Changing a minibinder for cellular retinoic acid binding protein 2

The starting design is a 68-residue minibinder with three helices. It lays its second helix across cellular retinoic acid binding protein 2, with the first helix against the target's helical region and the third beside a target loop. All structures and effects described here come from computation, not from experiment.

The target sequence: MNPGWSGESFLLELSSNINCLRLVPGVNVMLRKIAVAAASKPAVEIKQDGESFYIKTSTTVRTTEINFKIGEEFEEQTVDGRPCKSLARWESDNKMVCDQRLLKGEGPKTGWTREMTNDGELILTMMADNVVCTRIYVRE

The starting design: PSIFDEVIEILKETYKEEIEEYRRLGMIGIEVEKIRKAIYGFSLVLASFGVDTKEFREKADKFLKEIQ

This is the structural model for those sequences.
């Protein structure tokens, strides 16, 4: 039985996987530079009311918020910054899958999944075509 | 220079010789798609830190057009 989705703080776990970048020479240098430039680890707040979700992701320099209901389209941006329609659906009792379509133009096929483990960890997977990044957040 | 400029410059140097070879062979499209996947990977990382990725995408698109 998982502990539910609501939580005031989920903090990014340092050992996250990014499958596509393992083959790029110099990737560790670039990742270190990105981490320094970002200046903070993201924090996540989730509030659930039935099938409705509020998810806030915060850093010291930026806050993003989404509000959605499972089964109803909502607007957000893709991981590469393009406006899209998103539709989240349950894949299992503890995992939702979000398919996205662009409002304008062409670009990669994007989406995300969010899964809550029995230990209360939040697993975020983001996709752009066959490129995948998985981030794990733990409760404070 | 911004972190976006630094990432683009590293990509240019990393793939410099492959770009020249694939262009000579008339196969630059294969190399462009390889580099595009790397660009998506960095966009995912930037997004995971809450960074707005629109400017990075625009710079990356310019680079990809220049090598075609």
């Amino acid at each position: 039985m998982n502990p539910g989705w609501s939580g005031e703080s989920f903090l990014l776990e340092l050992s996250s996987n990014i499958n596509c970048l393992r083959l790029v020479p110099g990737v560790n240098v670039m990742l270190r530079k990105i981490a320094v430039a970002a200046a903070s680890k993201p924090a996540v707040e989730i509030k659930q009311d039935g099938e409705s979700f509020y998810i806030k992701t915060s850093t010291t320099v930026r806050t993003t918020e989404i509000n959605f209901k499972i089964g109803e389209e909502f607007e957000e941006q893709t991981v590469d910054g393009r406006p899209c329609k998103s539709l989240a659906r349950w894949e299992s009792d503890n995992k939702m899958v979000c398919d996205q379509r662009l409002l304008k133009g062409e670009g990669p096929k994007t989406g995300w999944t969010r899964e809550m483990t029995n230990d209360g960890e939040l697993i975020l997977t983001m996709m752009a075509d066959n490129v995948v990044c998985t981030r794990i957040y733990v409760r404070e | 220079p911004s972190i976006f400029d630094e990432v683009i410059e590293i990509l240019k140097e990393t793939y410099k010789e492959e770009i020249e070879e694939y262009r000579r062979l008339g196969m630059i499209g294969i190399e462009v798609e390889k580099i595009r996947k790397a660009i998506y990977g960095f966009s995912l990382v930037l997004a995971s830190f809450g960074v707005d990725t629109k400017e990075f995408r625009e710079k990356a698109d310019k680079f990809l057009k220049e090598i075609q």

On the binder's second helix, F42, V45, L46 and F49 gather around the target's I34, while L44 and S48 face target strands. From the first helix, V7 and I10 touch the target's M30, and E6 forms a salt bridge with its K33. Each candidate is made from the best design so far.

The first candidate is Y40H, on the second helix, where the tyrosine rests against the target's P108, A128 and V131. It ranks lower, and the calculation cannot place it reliably. Histidine is smaller and more polar, so it may cover this nonpolar patch less well.

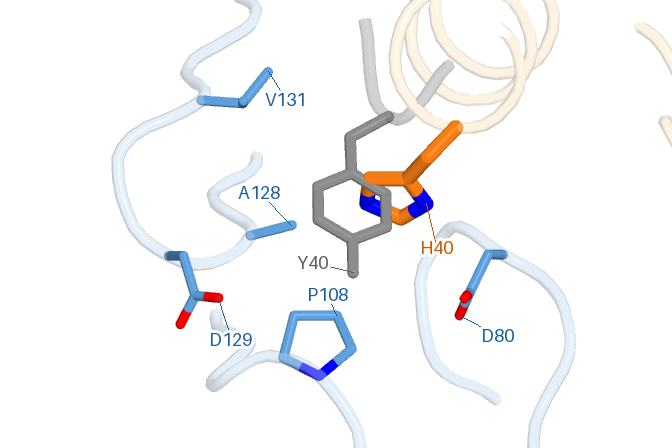
Y40H near the target's P108, A128 and V131, with the old side chain in gray, the new one in orange and target residues in blue. These views use one predicted model apiece and draw its polar contacts as dashes; the text follows the consensus of the predictions, so the two can differ.

F49D replaces a ring that lies against I34, A35 and A38 on a target helix. The change is expected to hurt. No dependable pose emerges, but aspartate probably gives up hydrophobic contact while bringing a charge into nonpolar surroundings.

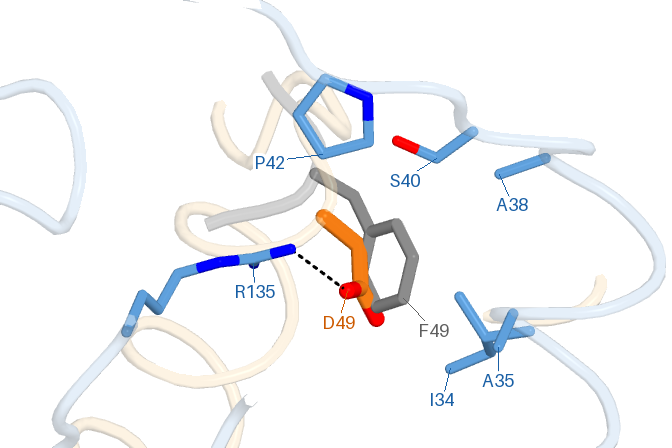
F49D beside the target's I34, A35 and A38.

K37Y/L44D alters two residues on the second helix: K37 touches the target's V131, and L44 nestles among its V79, M126, V131, V132 and C133. The pair is disfavored by the calculation, and its placement is uncertain. Burying a charge at position 44 is a plausible cause, though neither change is tested alone.

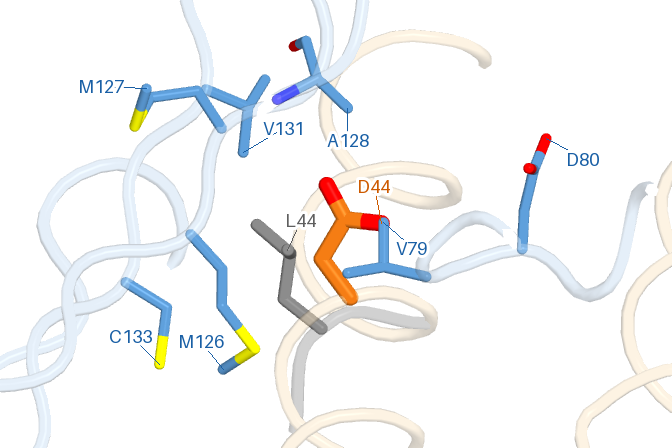
L44D laid onto the earlier design's pose, among the target's V79, M126, V131 and C133.

F49Y adds a hydroxyl to the ring that meets the target's I34, A35 and A38. This candidate ranks far higher and becomes the best design so far. The tyrosine keeps those neighbors, reaches the target's L11 and P42, and hydrogen bonds to its E13 and R135. A ring with a polar tip seems to suit a nonpolar site with charged groups at its edge, even though the binder's D52 loses its salt bridge to the target's R62.

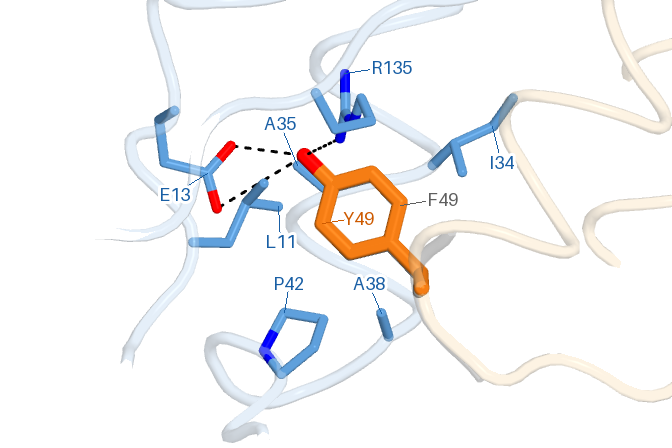
F49Y with the target's L11, E13, I34, P42 and R135.

With Y49 carried forward, A47Y enlarges a small second-helix residue that touches the target's V79. It ranks about the same, so alanine stays. The ring reaches the target's M126, but contacts elsewhere come and go, perhaps canceling any benefit.

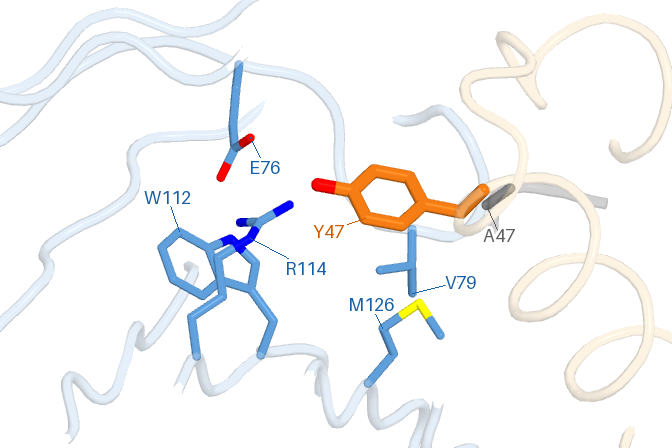
A47Y near the target's V79, W112 and M126.

L46R swaps out a second-helix leucine that leans on the target's I34. The candidate is predicted to bind far worse and has no trustworthy pose. A long, charged arginine is probably a poor partner for this hydrophobic face of the target helix.

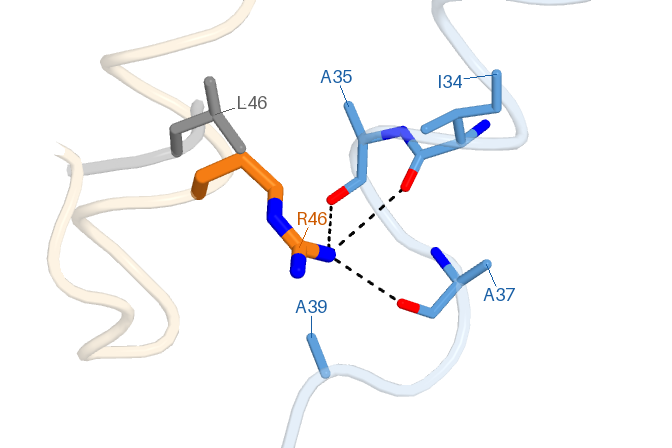
L46R beside the target's I34, A35 and A37.

Y40F takes the hydroxyl off a tyrosine that now touches the target's P108, A128, D129 and V131. It ranks lower. The ring keeps its nonpolar partners but loses D129. Together with the histidine result, this suggests that both the large ring and its polar tip are useful.

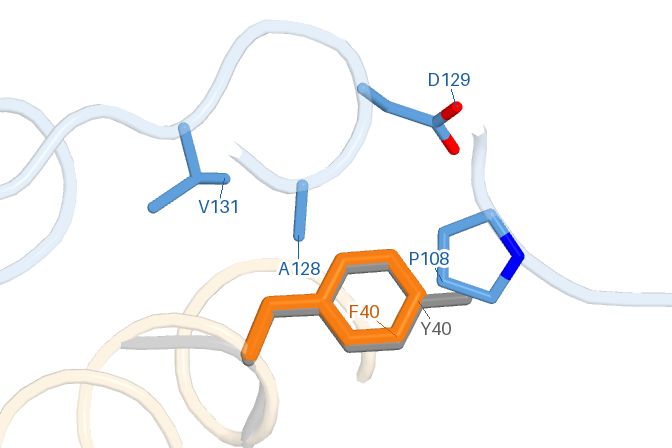
Y40F with the target's P108, A128, D129 and V131.

A47K puts a lysine in place of the alanine beside the target's V79. The calculation favors it, and K47 joins Y49 in the best design so far. The lysine touches both V79 and M126, and may lay its hydrocarbon stem on them while its charge stays in water. Tyrosine reaches the same residues without a gain, however, so the contacts alone do not explain the result.

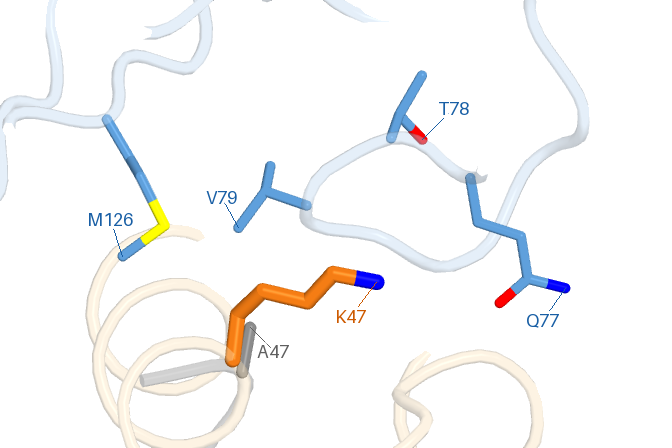
A47K near the target's Q77, V79 and M126.

L44I/V45E changes neighbors on the second helix. L44 sits against the target's V79, M126, M127, V131 and C133, and V45 against its L31 and I34. Together the changes are expected to hurt. E45 gains a hydrogen bond to the target's N17 and a salt bridge to R135 but leaves I34, while I44 picks up D80 and loses M127 and V131. The polar gains may not repay the lost packing and the cost of burying a charge, though the blame cannot be divided.

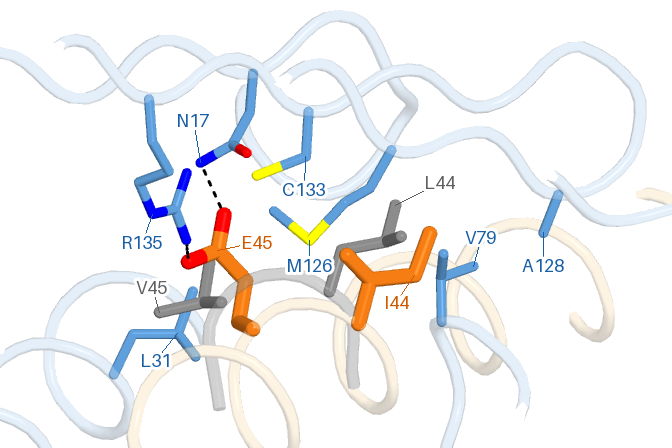
L44I/V45E with the target's N17, L31, V79, M126 and R135.

Y49F restores the original phenylalanine where tyrosine now contacts the target's L12, I34, A35, A38 and P42. This candidate ranks far lower, with no reliable placement. The result again points to the hydroxyl, although the earlier hydrogen bonds do not appear in the model of the best design so far, leaving its exact role uncertain.

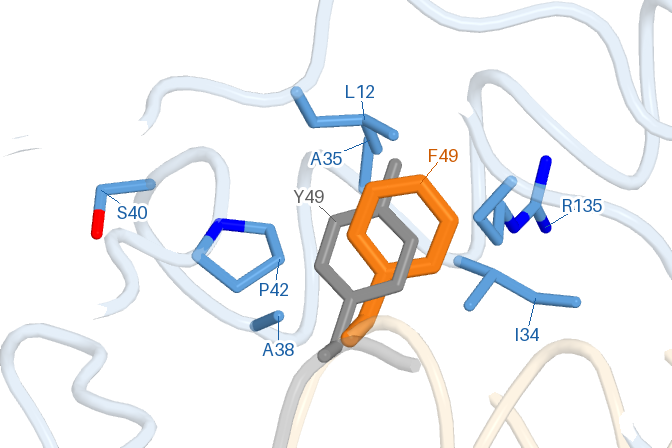
Y49F among the target's L12, I34, A38, P42 and R135.

L44M puts a more flexible hydrophobic chain where leucine meets the target's V79, M126, M127, V131 and C133. Predicted binding is essentially unchanged, and leucine stays. Methionine keeps those partners and adds D80 and A128. The site appears to accept either side chain, and extra contacts do not necessarily make a better design.

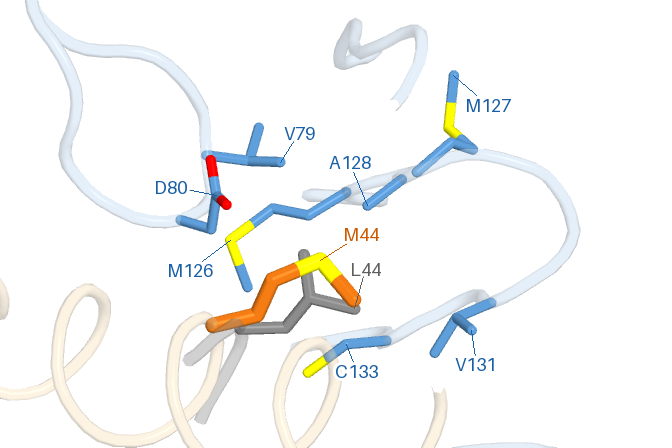
L44M among the target's V79, M126, A128, V131 and C133.

G41L adds a side chain to the second helix where glycine only grazes the target's C20, L21 and V131. It is strongly disfavored, and the calculation finds no convincing pose. The helix probably passes too close to the target here to make room for leucine.

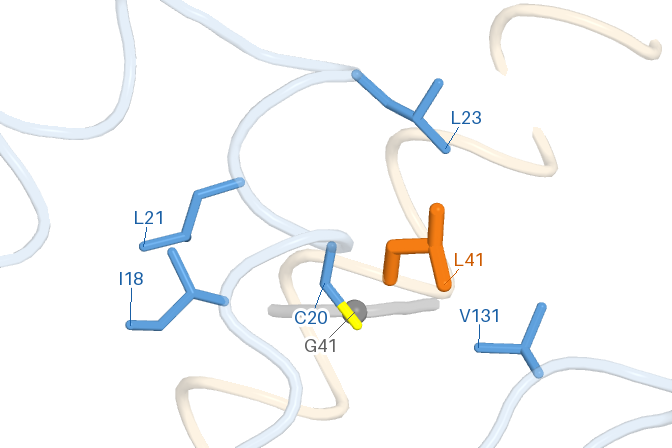
G41L near the target's C20, L21 and V131.

S48D replaces a serine that hydrogen bonds to the target's R135 and, through its backbone, to Y137. The change is expected to hurt badly. An acid beside an arginine looks attractive, but the complex cannot be modeled with confidence. Aspartate may be too large, or too costly to strip of water, for the space serine occupies.

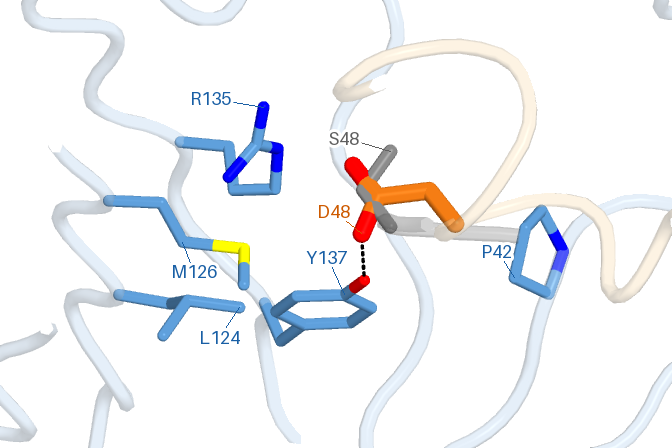
S48D with the target's M126, R135 and Y137.

On the binder's first helix, L11F enlarges a leucine that touches the target's M30. The candidate is predicted to bind far worse, and its pose is unresolved. The rigid ring might crowd M30 or disturb the packing of the binder's own helices.

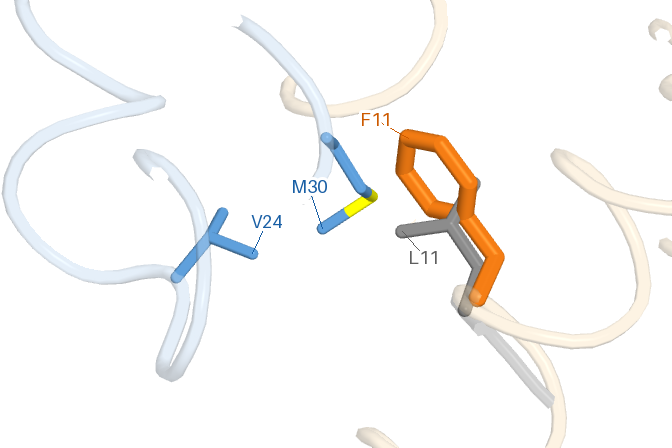
L11F laid onto the earlier design's pose, near the target's V24 and M30.

Y49D trades the ring lying against the target's L12, I34, A35, A38 and P42 for a short acid. It ranks far lower. Aspartate makes a salt bridge to the target's R135 but loses all of that packing. As with F49D, a charge seems to be no substitute for the ring.

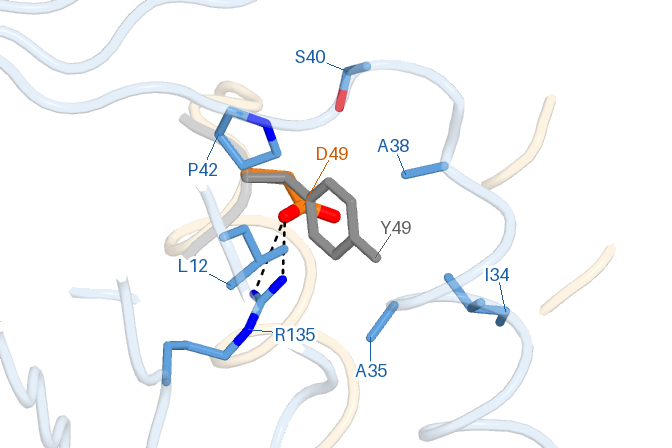
Y49D with the target's I34, A38, P42 and R135.

I10F/V51F introduces two rings. I10, on the first helix, touches the target's M30 and K33, while V51, in the loop after the second helix, just brushes its R62. The pair ranks higher and is kept. F10 lies against the target's V24, G26 and M30, F51 meets its A37 and A38, and the binder's K37 gains a salt bridge to the target's D129. The rings plausibly extend hydrophobic coverage at both ends of a target helix, but neither can be credited alone.

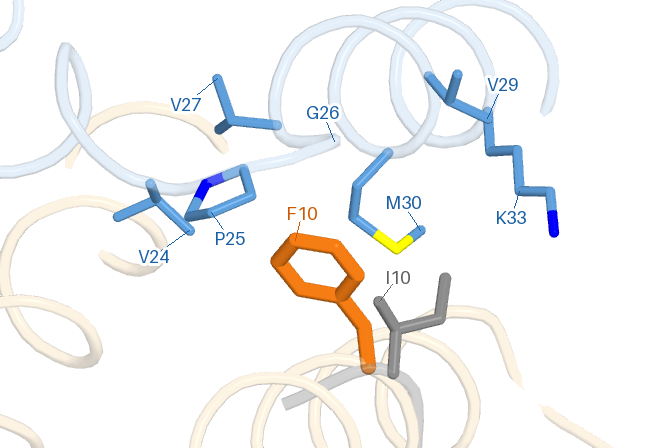
I10F beside the target's V24, G26, M30 and K33.

The best design overall carries I10F/A47K/F49Y/V51F. It ranks far higher than the start, and its interface is predicted with confidence.

Its sequence: PSIFDEVIEFLKETYKEEIEEYRRLGMIGIEVEKIRKAIYGFSLVLKSYGFDTKEFREKADKFLKEIQ

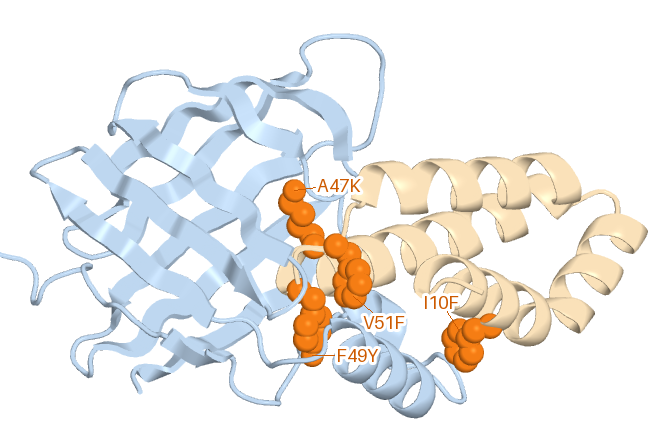
The whole final complex, with the target in pale blue, the binder in pale orange and the side chains that differ from the start as orange spheres.

Against this target, the predictions favor an interface carried by the binder's second helix. The clearest preference is for tyrosine at 49, over both phenylalanine and aspartate. They also favor tyrosine at 40, leucine or methionine at 44, and lysine at 47, with hydrophobic residues kept at 42, 45 and 46 around the target's I34. Glycine at 41 and serine at 48 are preferred to the larger replacements tried. On the flanks, phenylalanines at 10 and 51 are favored as a pair.

The predictions argue against extra bulk at binder positions 11 and 41, arginine at 46, and aspartate at 48 or 49. Acids at 44 and 45 are suspect too, though each is tested only alongside another change. Above all, they favor keeping the hydrophobic packing intact, even when giving it up would buy a salt bridge to the target's R135.